# Shaping a minibinder against archaeal TilS/MesJ

The target is an archaeal protein annotated as tRNA(Ile)-lysidine synthase TilS/MesJ, and the sequence shown may be one domain of it.

Target sequence: MDCDKCSQEAVIHQKYSGLHLCQTHLMESVESKVKQTLRKNCDIQHGQRIGIALSGGKDSSVLLHIMHQVFGEWPDLDLICISVDEGITGYRDPSIELATKKTNELDIEHHVYSFKKEVGYTLDEISNTVGDEKTCRYCGILRRWILNKKSKTLNLDKIAIGHNLDDESQSALMNFLDGDVDRLARQGPEINNKKGFIPRIKPLREVPEKEIGLYALINNKVDAHFDECPYSDWALRQEARKILNKYETNHPGTKYSILRSVDQIAPNIPKKNIDLNNCQKCSEPTTNKNCRACQIIKKLQKTH

The starting binder had 65 residues and three helices: MELKSGENGFVMKKYLRSLSRKERTKILRVVFMPSKDLKGIELTPEEKEAVRRLKKMFGDDDDDE

The two are predicted to dock like this:
Amino acid sequence: MDCDKCSQEAVIHQKYSGLHLCQTHLMESVESKVKQTLRKNCDIQHGQRIGIALSGGKDSSVLLHIMHQVFGEWPDLDLICISVDEGITGYRDPSIELATKKTNELDIEHHVYSFKKEVGYTLDEISNTVGDEKTCRYCGILRRWILNKKSKTLNLDKIAIGHNLDDESQSALMNFLDGDVDRLARQGPEINNKKGFIPRIKPLREVPEKEIGLYALINNKVDAHFDECPYSDWALRQEARKILNKYETNHPGTKYSILRSVDQIAPNIPKKNIDLNNCQKCSEPTTNKNCRACQIIKKLQKTH
Amino acid sequence: MELKSGENGFVMKKYLRSLSRKERTKILRVVFMPSKDLKGIELTPEEKEAVRRLKKMFGDDDDDE
Repeated sequence: MDCDKCSQEAVIHQKYSGLHLCQTHLMESVESKVKQTLRKNCDIQHGQRIGIALSGGKDSSVLLHIMHQVFGEWPDLDLICISVDEGITGYRDPSIELATKKTNELDIEHHVYSFKKEVGYTLDEISNTVGDEKTCRYCGILRRWILNKKSKTLNLDKIAIGHNLDDESQSALMNFLDGDVDRLARQGPEINNKKGFIPRIKPLREVPEKEIGLYALINNKVDAHFDECPYSDWALRQEARKILNKYETNHPGTKYSILRSVDQIAPNIPKKNIDLNNCQKCSEPTTNKNCRACQIIKKLQKTH
Repeated sequence: MELKSGENGFVMKKYLRSLSRKERTKILRVVFMPSKDLKGIELTPEEKEAVRRLKKMFGDDDDDE
């Protein structure tokens, strides 16, 4: 089967669009979707400092590449990469090495922050204390805490996160199944200007995970680590992934339909009017005396 | 270059980069195209292993592995 846009052989069938695409036109399709999301949803303006959460995995590496392609020649816009080193033996070091090599190649300011320095413990050490289930939950809380805190220190206007179409549709399904209306309200395409938090943008949100992976494999300018985090919460997200992949096979375009539904529903969900305080320990926003990250750190210190 | 032992994406990307565009396209078609579009494709033992690893990386082949 030839590519629908040229005479080269197709390497993928996009069932949701009905197109057969070669390597070149697959990469163009991915880039076009990202550029469209940047124009429609990200409100990037001249004079801004835009962060990129760079893990060294396929999503964040593709995100970096495309954002640099679009914004690298803007004289008055700064791209700044932030990596969080959880200290996961054998996993995080290779990812950070790839990330650092790429940011050096592109001459992009890059900051690496470690759990060991910021929290006092690596994720491996935390796992030895609390077991695998809590480790994954603690990782997410601590990583987001470091990212927001350091993004404010770097005076970032926004931070780009490598969440793709599969991530967004899976999260929507899980939030509905859990009855978590507050999380669903925060999934919309609009930039959330919550006091004390750096606004997050999601330039990959309309790109299927499989296409990001293929883009990363075939684009010689993208270097990425494909391995999965050993502490991933596989059971919770894997079931949603399996359901959506099976349904998408028989009903092409379902993941996009879910995303469109969230985009219409989320803005109309009443948001809780919660007064936020400053954490007494770190000044991050919280409803409590101490934020969840500082509570976790105190708990870890008591067990040693 | 030959397809080395190991299953990480770095090994697979390096291997694919060493192939001609035509050879790379053949492997990618077997992984990502519907079987009805794969008429008359013959794979070497090395190419079959590459396809197996790529399908595992993209979640298509997890029923038996």

The site spanned the target's N-terminal region, including the strand residues Val11 to His13, the helix from Lys210 to Ile218, and the following loop through Asp227. All structures and binding outcomes here were computed, not measured. Each candidate carried substitutions in the binder and was compared with the working design, the best up to that point.

## The central contacts and their margins

The first candidate, p.Phe32Met + p.Met33Phe + p.Phe58Ala, came out far behind the starting design in the prediction. The binder's Phe58, in helix 3, had lain against the target's Lys210, Gly213, Leu214 and Leu217, whereas alanine only grazed Lys210. On the target's other residues, Met32 of helix 2 traded Lys210 for Val11, and Phe33 of the next loop traded Met1 for His20. Losing the ring at 58 was a plausible cause, though the three effects could not be separated.

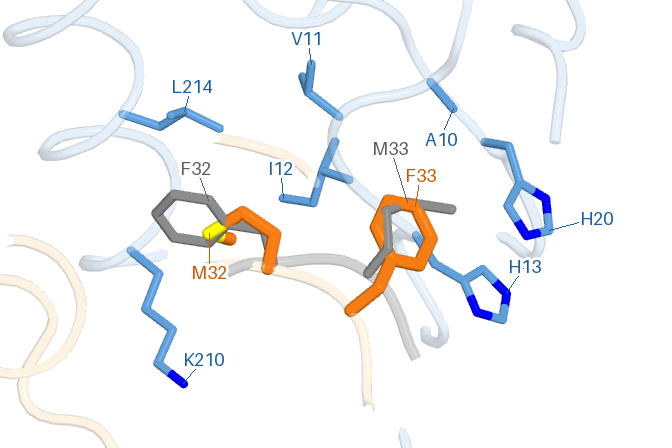
Binder substitutions p.Met33Phe + p.Phe32Met near target Val11, Ile12, His13 and Leu214, with old side chains gray, new ones orange and target residues blue. Only one of the repeated predictions is pictured each time, with dashes for its possible hydrogen bonds; the text goes by what most predictions agree on, which may be fewer bonds.

With p.Glu7Asp + p.Phe10Glu, the design ranked better. Neither original residue had touched the target consistently. Asp7, in a loop, now brushed the target's Asp227, and Glu10, in helix 1, brushed its Leu98. Such faint contacts did not explain the gain. This became the working design.

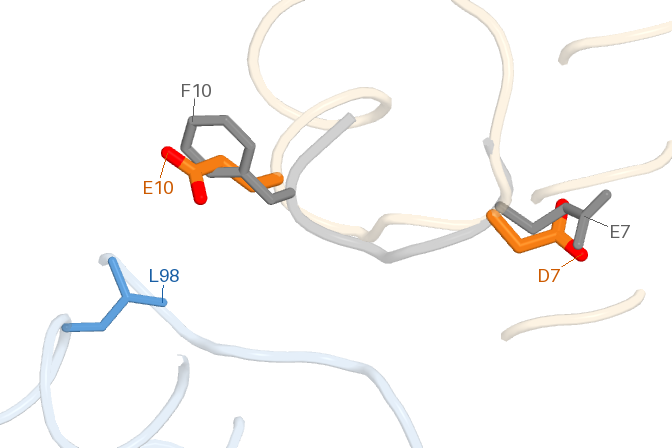
Binder substitutions p.Glu7Asp + p.Phe10Glu, with target Leu98.

## The loop after helix 2

The combination p.Arg24Asn + p.Met33Trp + p.Met57Ile left predicted binding about the same. Asn24 preserved arginine's hydrogen bond to the target's Gln23. Trp33 kept methionine's contacts with target Met1 and Ala10 through His13 and added His20, while Ile57 largely withdrew from target Phe226. Position 33 apparently had room for a large ring, but the working design stayed unchanged.

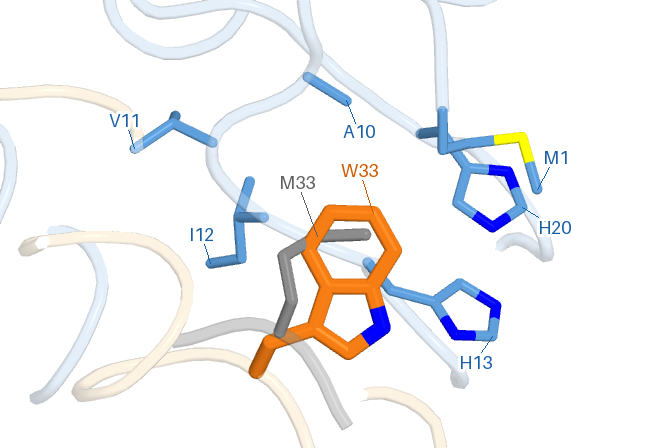
Binder substitution p.Met33Trp beside target Met1, Ala10 to His13, and His20.

On its own, p.Met33Asp was predicted to weaken binding. Aspartate hydrogen-bonded to the target's His20 but no longer reached Met1, Ala10 or Val11, and the binder's Arg29 lost its backbone bonds to that region despite gaining a salt bridge to target Glu9. A short, charged side chain probably covered this strand less well than a long, nonpolar one.

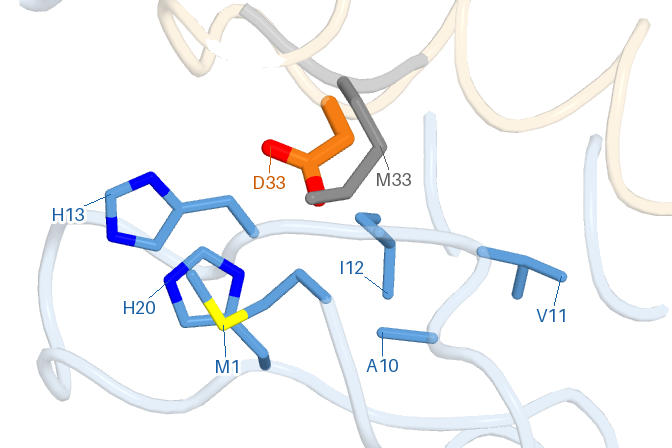
Binder substitution p.Met33Asp beside target Met1, Ala10 to His13, and His20.

## The face of the target helix

Next, p.Arg21Ile + p.Phe58Arg + p.Glu65Met ranked worse. Ile21 gave up a hydrogen bond to the target's Gln8, and the terminal Met65 only skimmed target Thr249. Arg58 retained just Lys210 from the patch that phenylalanine had covered. A positive charge seemed ill suited to a largely nonpolar surface bordered by lysine.

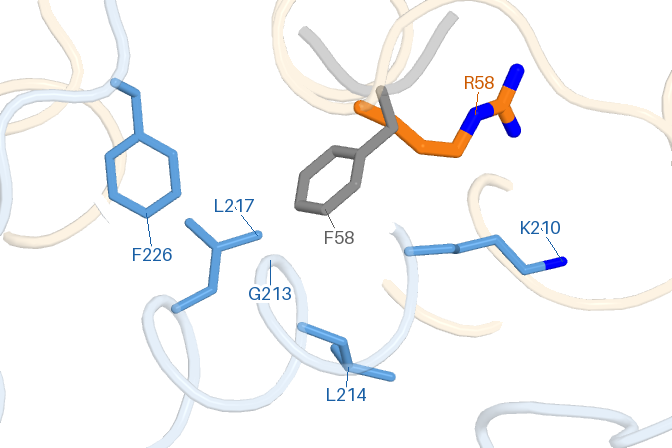
Binder substitution p.Phe58Arg facing target Lys210, Gly213, Leu214 and Leu217.

The single substitution p.Phe58Leu was expected to reduce affinity. Leucine stayed against the target's Gly213 but lost Lys210, Leu214 and Leu217. Because glycine has no side chain, it leaves an open patch on a helix that a flat ring can cover. This isolated change suggested that shape and reach mattered as well as hydrophobicity.

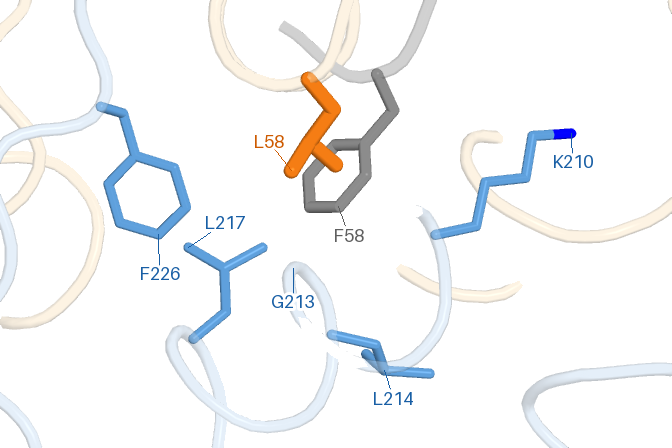
Binder substitution p.Phe58Leu facing target Lys210, Gly213, Leu214 and Leu217.

The pair p.Glu10Leu + p.Phe58Leu came out behind in the prediction. Leu10 settled against the target's Leu98 and Asp223, while Leu58 touched Gly213 and Phe226. The added packing at position 10 apparently could not make up for the missing ring.

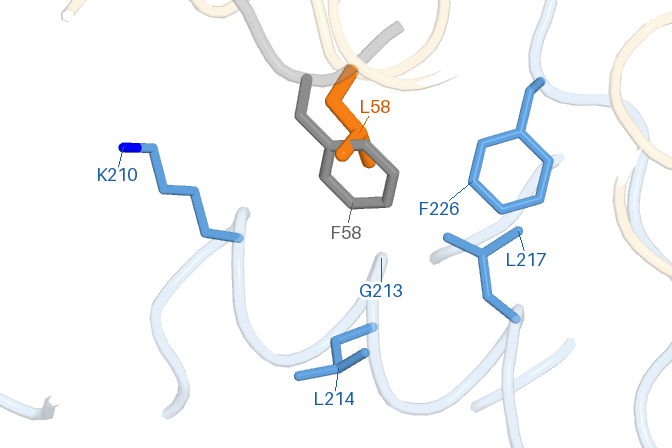
Binder substitution p.Phe58Leu, with target Lys210, Gly213, Leu214, Leu217 and Phe226.

Combining p.Lys13Leu + p.Leu28Phe + p.Phe58Leu was predicted to diminish binding. In helix 2, Phe28 kept leucine's contacts and extended to the target's Leu217 and Ile218. In helix 1, Leu13 could not make lysine's hydrogen bonds to the backbone of target Ala216, Asn219 and Val222, and the binder's Arg17 took them over. Since Leu58 was already unfavorable alone, the other substitutions remained hard to judge.

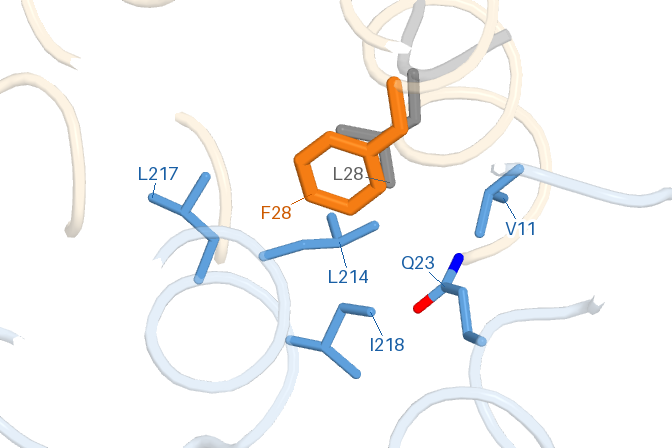
Binder substitution p.Leu28Phe among target Val11, Gln23, Leu214, Leu217 and Ile218.

## Helix 1 and the end of the target helix

The candidate p.Arg17Met was predicted to strengthen binding. Arginine had hydrogen-bonded to the target's Asn220 and formed a salt bridge with Asp223, whereas methionine rested on Ile218. Exposed polar bonds compete with water, so covering a nonpolar side chain may have been worth more. Met17 entered the working design.

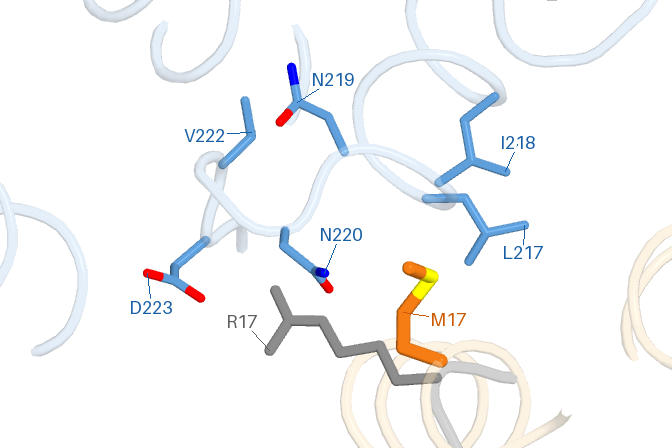
Binder substitution p.Arg17Met near target Ile218, Asn220 and Asp223.

Introducing p.Glu10Arg + p.Met17Arg gave a candidate that ranked worse. Arg10 stayed against the target's Leu98 and removed a close approach between Glu10 and the similarly charged target Asp227. The restored Arg17, however, lost Ile218 and scarcely reached Asn220. That fitted the earlier preference for methionine, without settling the effect of Arg10.

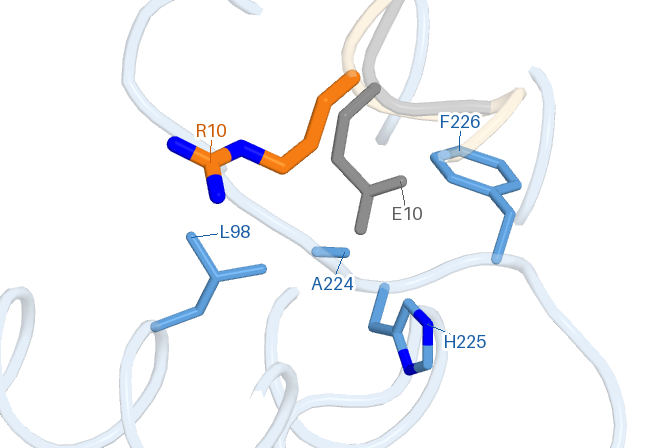
Binder substitution p.Glu10Arg near target Leu98, Ala224, His225 and Phe226.

For p.Met17His + p.Arg21His, predicted affinity was essentially unchanged. His17 kept the contact with the target's Ile218, added Asn220 and hydrogen-bonded to the Leu217 backbone. His21 lost arginine's hydrogen bond, by then to target Thr24. Contact with Ile218 may have mattered more than the particular side chain providing it. The working design kept Met17 and Arg21.

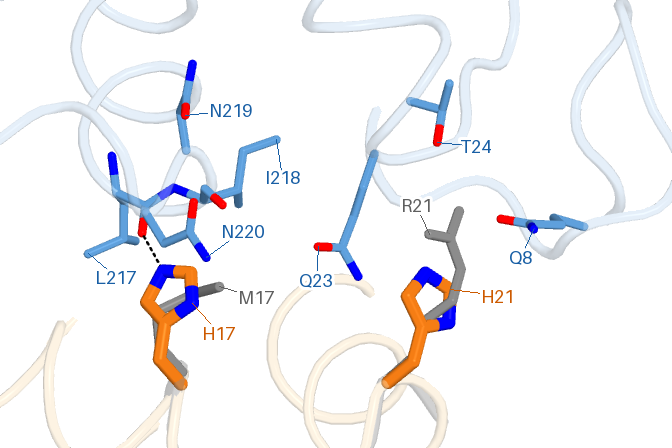
Binder substitutions p.Met17His + p.Arg21His, with target Gln8, Gln23, Thr24, Leu217, Ile218 and Asn220.

The substitutions p.Lys13Tyr + p.Phe58Met were expected to reduce affinity. Tyr13 lay against the target's Leu217 and Phe226 but lacked lysine's backbone bonds. Met58 lost target Leu214 and Leu217, and the binder's Met17 slipped off Ile218. Either substitution could have been responsible.

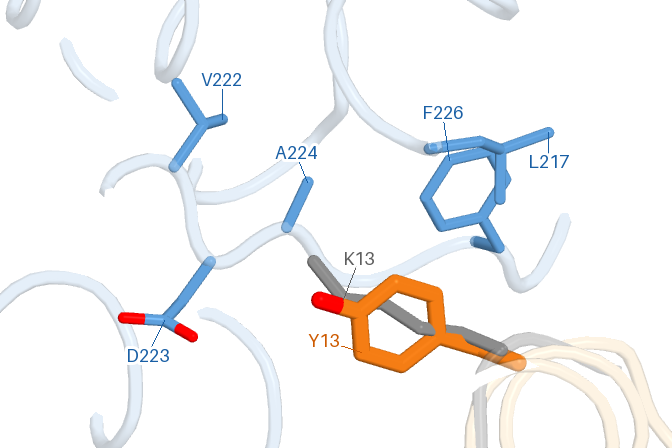
Binder substitution p.Lys13Tyr near target Leu217, Val222 and Phe226, with the old binder laid onto the new pose.

With p.Lys13Glu + p.Leu16Met, the design ranked far worse. Met16 maintained leucine's contact with the target's Leu217, but Glu13 lost that residue and the bonds to Ala216, Asn219 and Val222, touching Phe226 instead. Backbone carbonyls exposed at a helix's C-terminal end suit a positive hydrogen-bond donor and repel a carboxylate. Charge reversal was therefore the likelier cause, although it was not tested alone.

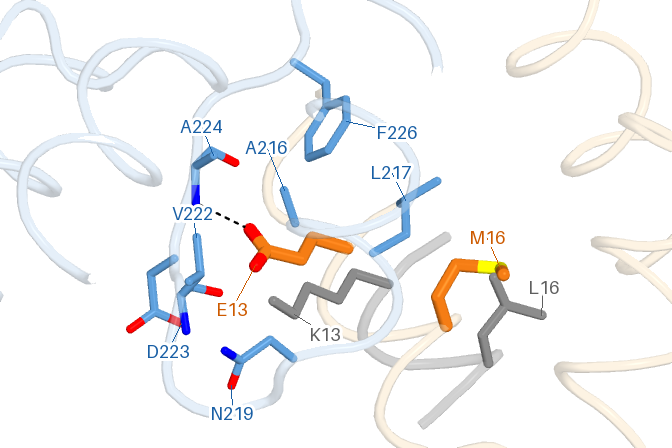
Binder substitutions p.Lys13Glu + p.Leu16Met near target Ala216, Leu217, Asn219, Val222 and Phe226.

## Polar contacts across the interface

The set p.Arg21Asn + p.Ser35Lys + p.Leu38Ile was predicted to boost binding. Asn21, in helix 2, hydrogen-bonded to the target's Gln23 instead of Thr24, and the binder's Met17 gained contact with target Asn220. Loop positions 35 and 38 had no consistent target contact before or after. A short amide may have fitted this edge better, but indirect loop effects remained possible. All three were carried forward.

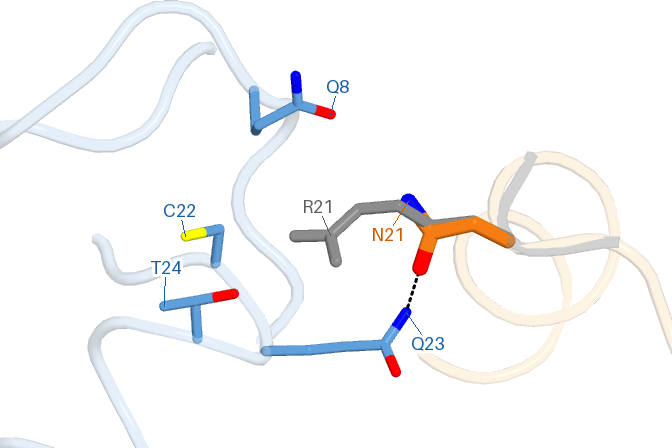
Binder substitution p.Arg21Asn near target Gln8, Cys22, Gln23 and Thr24.

The candidate p.Lys13Gln + p.Phe58Tyr + p.Glu65Asp came out behind in the prediction. Gln13 reproduced lysine's backbone bonds, and Asp65 stayed clear of the target. Tyr58 hydrogen-bonded to the backbone of target Gly213 and Leu214 but no longer packed against Leu214. The contacts did not readily explain the decline, though losing a charge or burying a hydroxyl may have contributed.

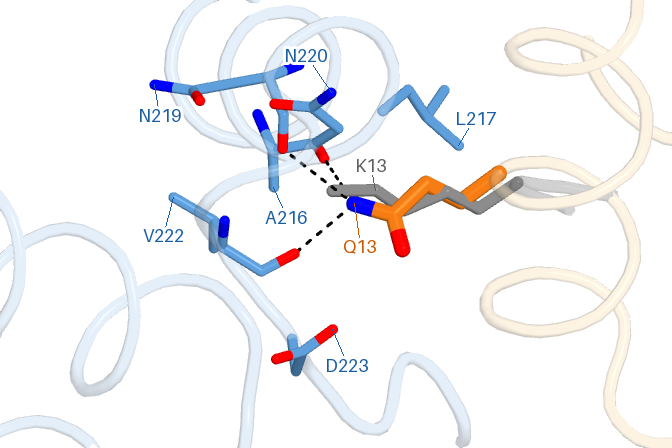
Binder substitution p.Lys13Gln near target Ala216, Leu217, Asn219 and Val222.

## What the target wants from a binder

The best design carried p.Glu7Asp + p.Phe10Glu + p.Arg17Met + p.Arg21Asn + p.Ser35Lys + p.Leu38Ile. It ranked far better than the start, with a confidently predicted interface.

Final sequence: MELKSGDNGEVMKKYLMSLSNKERTKILRVVFMPKKDIKGIELTPEEKEAVRRLKKMFGDDDDDE

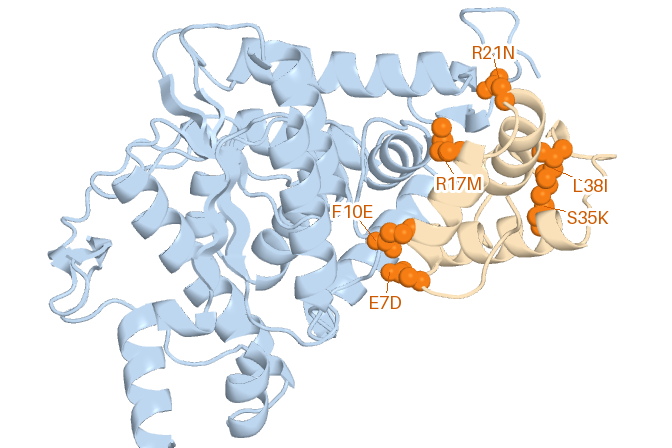
The whole final complex, with the target pale blue, the binder pale orange and side chains that differ from the start as orange spheres.

The predictions favored phenylalanine at binder position 58, covering the target's Gly213 and its neighbors, and lysine at 13, bonding to the backbone where that helix ends. Every candidate that replaced either ranked worse, although Lys13 was never changed alone. The binder's Leu16, Leu28 and Phe32 completed the nonpolar surface against target Val11, Ile12, Leu214 and Leu217.

Binder position 33 appeared to need a sizeable nonpolar side chain over the target's strand, and position 17 one that reached target Ile218, such as methionine. Around the edge, the binder's Asn21, Arg24 and Thr25 hydrogen-bonded to target Gln23, while Arg29 held the N-terminal backbone.

The predictions argued against aspartate at binder position 33, arginine at 17, smaller or charged residues at 58 and, by inference, negative charge at 13. They also gave no reason to trade nonpolar packing for extra hydrogen bonds.